# A nanobody against an Oceanobacillus jeddahense leucine-rich repeat domain-containing protein

Target sequence: MDENEISDVTPLSNLENLQWLHLDENAISDITPLSNLKNLEILFLNNNAISDLDSLTDLENLWQLGLDDNLIEDITPLKELSLMDMYIRLNGNKFNDDDTINYLRNSGAIVDYDPEERNWEEDETETLAPDEEETEDPGKPE

Starting nanobody, numbered sequentially: EVQLVESGGGLVQAGGSLRLSCVASGILTDDNDLAWYRQPPGNERDWVATILRDIIRYADSVKGRFTVSRDNAKNTLYLQMNSLEPEDTATYYCWDYQRDIWGQGTLVTVSS

Every structure and binding outcome here is a prediction, and nothing is measured.

## CDR2 and its neighbours

Q: Binder L52 and R53 in CDR2 rest on target Y87 and I110, while Y97 in CDR3 lies against target F44, Y87 and R89 and hydrogen-bonds to N46. Would L52->E + R53->K + Y97->L make the binder better?

A: Probably not; predicted binding is far worse. No reliable pose emerges, though lost packing around target Y87 may contribute.

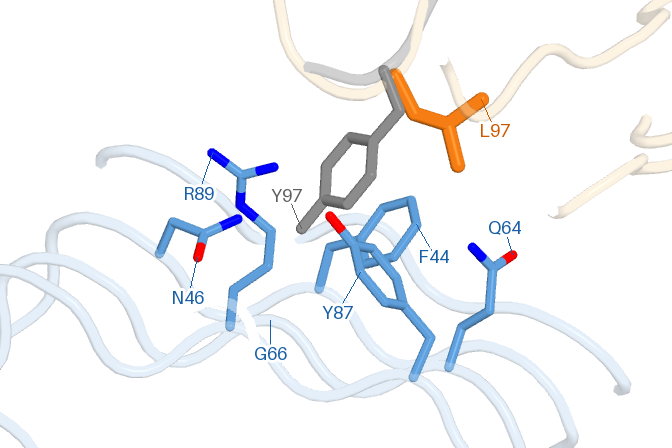
Y97->L overlaid on the earlier pose near target F44, Y87 and R89, with the old side chain gray, the new orange and target residues blue. Only one of the repeated predictions is pictured each time, with dashes for its possible hydrogen bonds; a bond that most other predictions lack is treated as absent in the text.

Q: In CDR2, I55 contacts target W63 and D85, I56 has no stable partner, and A59 grazes target Q19. Which direction does binding move with I55->N + I56->T + A59->G?

A: Upward, in the prediction, making this the current lead. N55 keeps both contacts and hydrogen-bonds to D85, as isoleucine's side chain cannot. Binder R57 gains a salt bridge to target E41, L52 reaches target W63, and Y58 forms a backbone hydrogen bond with target Q19. The amide and a more flexible backbone may both help.

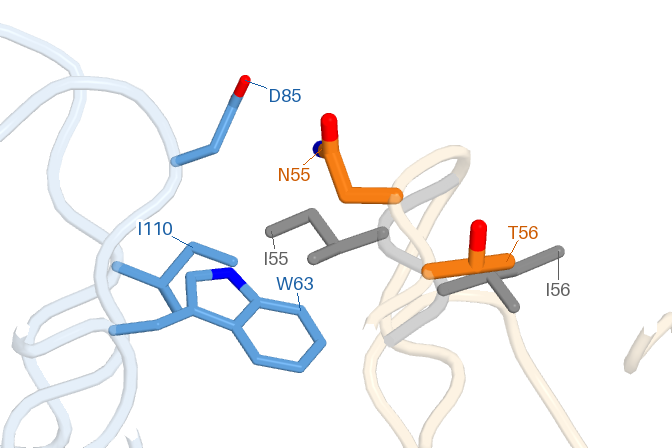
I55->N + I56->T near target W63 and D85.

Q: N55 contacts target W63 and bonds to D85, T56 has no regular partner, and G59 brushes target Q19. Would I regret ordering N55->L + T56->V + G59->P?

A: Probably; modelled binding gets worse. L55 retains only packing on D85, and binder W47, Y58 and D60 lose contacts with target Q19. Leucine cannot donate the side-chain hydrogen bond, and proline may constrain the backbone unfavorably.

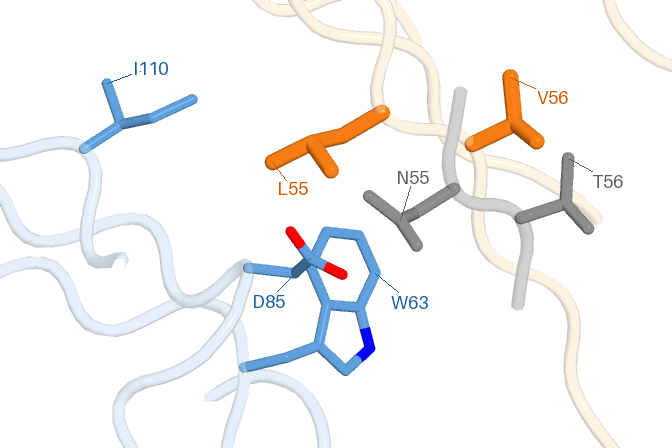
N55->L + T56->V near target W63 and D85.

Q: L52 touches target W63, Y87 and I110, N55 bonds to target D85, and G59 skims target Q19. Would ordering L52->F + N55->M + G59->A give me a better binder than the current lead?

A: No, a worse one is expected. F52 touches only Y87. M55 packs against W63, D85 and I110 without hydrogen bonding, and binder Y58 loses its bond to Q19. Greasy bulk seems a poor substitute for these polar links.

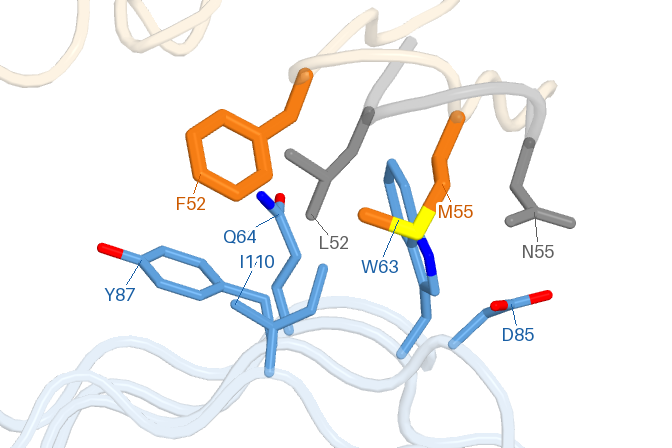
L52->F + N55->M near target W63, D85 and Y87.

Q: L52 sits against target W63, Y87 and I110, and R53 also meets I110. Is L52->I + R53->T an improvement or a regression over the current lead?

A: A large predicted regression, with no dependable pose. Isoleucine preserves leucine's hydrophobic character, so losing arginine's reach and charge is the likelier cause, though neither is tested alone.

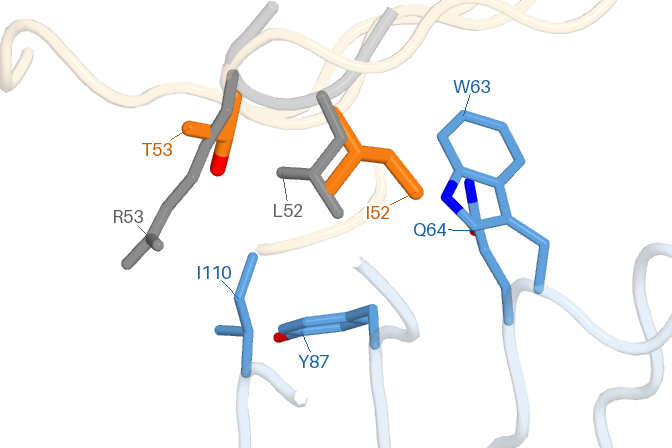
L52->I + R53->T overlaid on the earlier pose near target W63, Y87 and I110.

## The three loops around target Q64 and Y87

Q: D33 in CDR1 hydrogen-bonds to target Q64, T56 lacks a steady contact, and Y97 covers target F44, Y87 and R89 and bonds to N46. Would D33->Y + T56->Y + Y97->G make the binder better?

A: Probably not; it looks far worse, and the model cannot place it reliably. Glycine leaves position 97 without a bonding side chain, while tyrosine at 33 may crowd Q64.

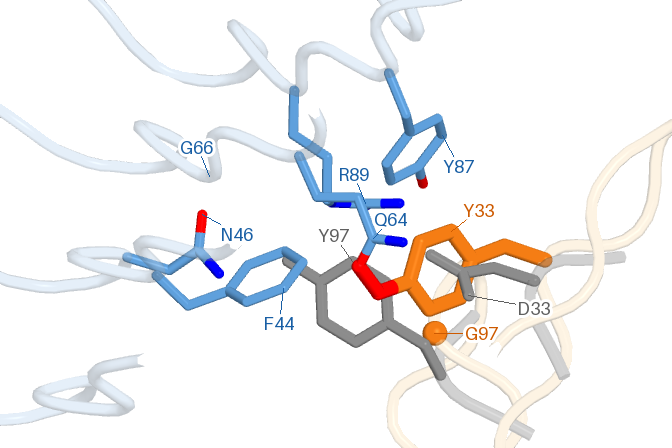
D33->Y + Y97->G near target F44, Q64 and Y87.

Q: R53 leans on target I110, R57 pairs with target E41 and lies on W63, and Y97 contacts target F44, N46, Y87 and R89. Which way does binding move with R53->Y + R57->P + Y97->F?

A: Sharply downward, by prediction, without a trustworthy pose. Two positive charges disappear opposite an acidic target, along with tyrosine's bonding hydroxyl; any could matter.

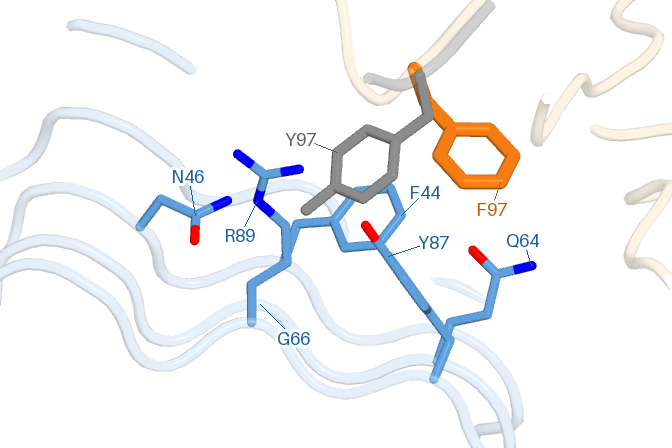
Y97->F overlaid on the earlier pose near target F44, N46 and Y87.

Q: D33 bonds to target Q64, and L52 contacts target W63, Y87 and I110. Is D33->N + L52->M something I'd regret ordering?

A: No, computed binding improves, and this becomes the current lead. N33 keeps the Q64 bond, while M52 keeps Y87 and I110 but leaves W63. These contacts do not explain the gain, although shedding a negative charge may suit this acidic target.

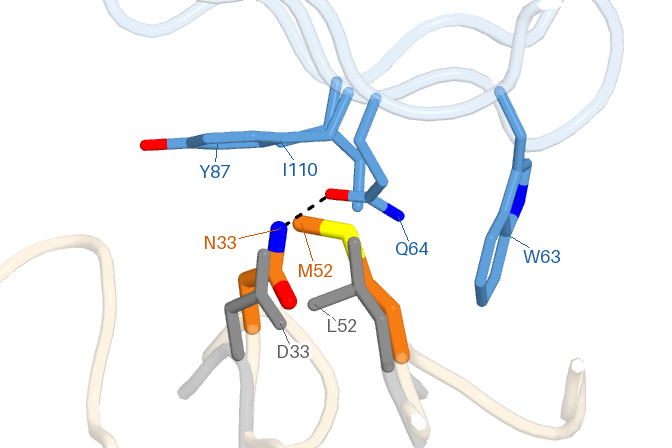
D33->N + L52->M near target Q64, Y87 and I110.

Q: In CDR2, T50 and R57 lie on target W63, with R57 also bonding to target E41 and the N61 backbone. Q98 in CDR3 rests on target Y87. Would ordering T50->H + R57->H + Q98->K give me a better binder?

A: No, the prediction is worse. H50 adds target I42 and H57 hydrogen-bonds to W63, but the E41 and N61 links vanish. K98 only grazes target Y87, R89 and D112. Histidine, shorter and mostly neutral, probably cannot replace arginine's salt bridge.

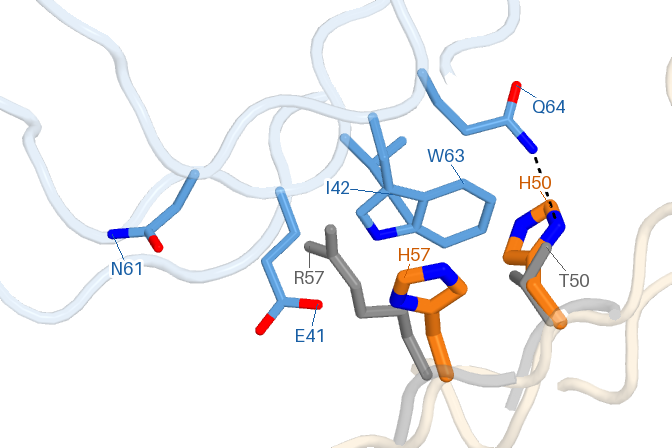
T50->H + R57->H near target E41, I42, N61 and W63.

Q: M52 touches target Y87 and I110, Y97 meets target F44, N46, Y87 and R89, and Q98 also contacts Y87. Is M52->N + Y97->I + Q98->W an improvement or a regression?

A: A steep regression in the model, which finds no convincing pose. All three replacements border Y87, where lost hydrophobic packing at 52, lost hydrogen bonding at 97 or crowding at 98 could be responsible.

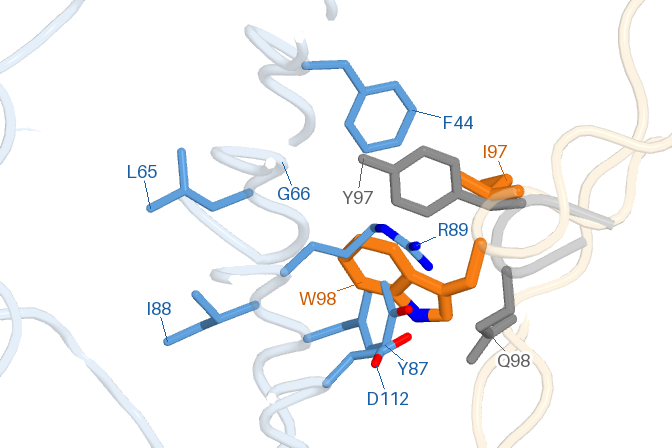
Y97->I + Q98->W overlaid on the earlier pose near target F44, Y87 and R89.

## Polar contacts across the interface

Q: N33 bonds to target Q64, N55 touches target W63 and bonds to D85, and Q98 lies against target Y87. Would N33->D + N55->I + Q98->L make the binder better?

A: Probably not; computed binding falls a long way. D33 still bonds to Q64, but I55 only packs and L98 scarcely reaches Y87. Binder R57 loses target E41 and N61, Y58 loses target Q19, and binder D60 sits near the similarly charged E41. Weaker polar anchoring is a plausible cause.

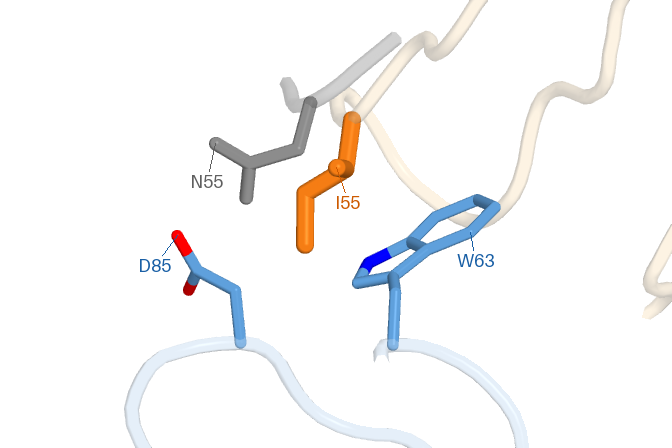
N55->I near target W63 and D85.

Q: D31 in CDR1 grazes target I110. R53 packs there too, pairing with target D85 and bonding to the G108 backbone, while CDR2's Y58 makes a backbone bond with target Q19. Where does binding go with D31->M + R53->L + Y58->L?

A: Far downward in the prediction, leaving no credible pose. Leucine can make neither of R53's polar links, which may be the main cost.

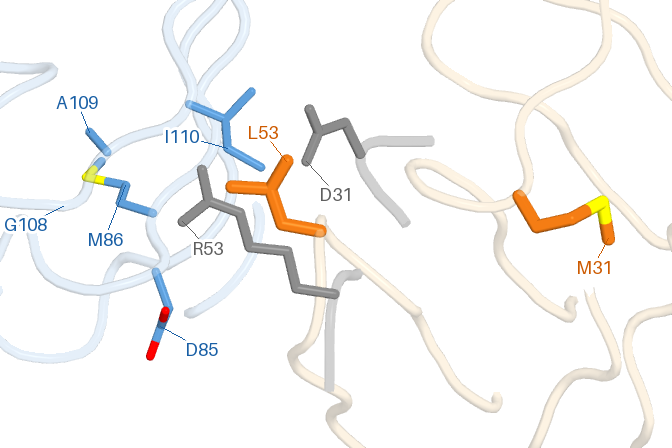
D31->M + R53->L overlaid on the earlier pose near target D85, G108 and I110.

Q: D31 brushes target I110, R57 engages target E41, N61 and W63, and Y97 contacts target F44, N46, Y87 and R89. Would I regret ordering D31->M + R57->Y + Y97->L?

A: Probably; expected binding is much worse and the pose is uncertain. Tyrosine cannot form the E41 salt bridge, nor leucine a side-chain hydrogen bond, so either loss might contribute.

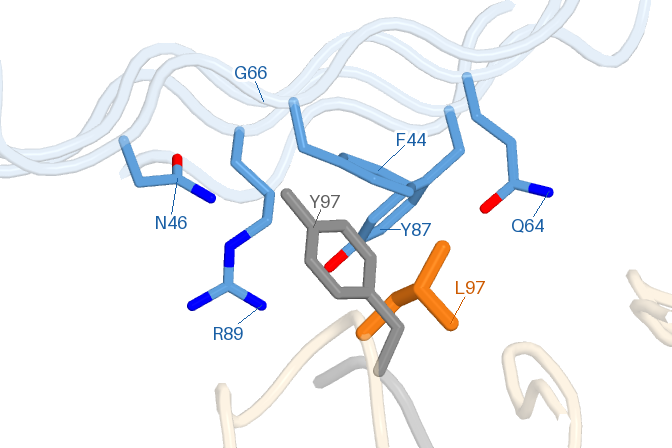
Y97->L near target F44, N46, Y87 and R89.

## The surface around target W63 and Q64

Q: M52 rests on target Y87 and I110, Y58 bonds through the backbone to target Q19, and Y97 covers target F44, Y87 and R89 and bonds to N46. Would ordering M52->I + Y58->M + Y97->E give me a better binder?

A: Yes, a better one is predicted, and it becomes the current lead. I52 packs against target W63, Q64 and Y87, and M58 just skims Q19. E97 gives up tyrosine's contacts and takes over hydrogen bonding to Q64 from binder N33. Position 97 may need a polar group more than a ring, though the credit cannot be divided.

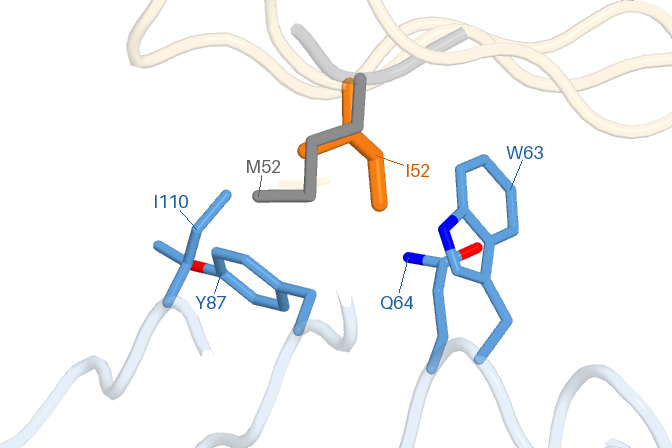
M52->I near target W63, Q64 and Y87.

Q: I52 contacts target W63, Q64 and Y87, R53 rests on target I110, and T56 grazes W63. Is I52->V + R53->G + T56->I an improvement or a regression?

A: A large computed regression. V52 touches W63, Y87 and I110, I56 still only grazes W63, and G53 has no lasting contact. Binder E97 switches its bond from Q64 to Y87, while N33 regains Q64. Losing arginine is again a plausible cause.

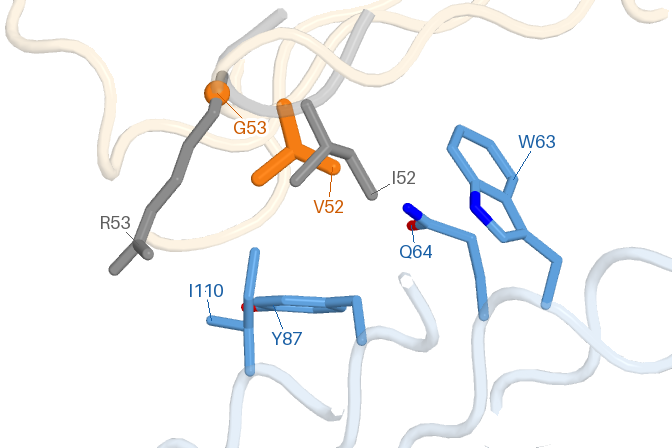
I52->V + R53->G near target W63, Y87 and I110.

## What the target wants

The best design comes from round 14 and is predicted to bind far better than the start, with a confidently modelled interface. It carries D33->N + L52->I + I55->N + I56->T + Y58->M + A59->G + Y97->E.

Final sequence: EVQLVESGGGLVQAGGSLRLSCVASGILTDDNNLAWYRQPPGNERDWVATIIRDNTRMGDSVKGRFTVSRDNAKNTLYLQMNSLEPEDTATYYCWDEQRDIWGQGTLVTVSS

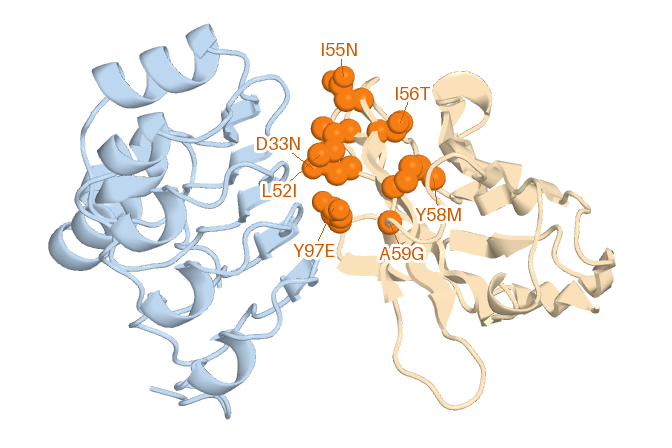
The final complex, with the target pale blue, the binder pale orange and side chains that differ from the start as orange spheres.

The predicted interface rests partly on binder residues never replaced: aromatic Y37, W47 and W95 cover target W20, H22, I42 and F44, while D46 and D60 hydrogen-bond to target W20 and Q19.

Elsewhere on the binder, the predictions favor a medium-sized, nonaromatic hydrophobic residue at 52 against target Y87, arginine at 53 beside target I110, and arginine at 57 for target E41 and W63. They favor asparagine at 55 beside target D85, asparagine at 33 and glutamine at 98 by target Y87, glycine at 59, and a hydrogen-bonding side chain at 97, such as glutamate facing target Q64.

They discourage removing either arginine or putting nonpolar residues at 55 or 97. Every round combines replacements, so each of these preferences remains an inference.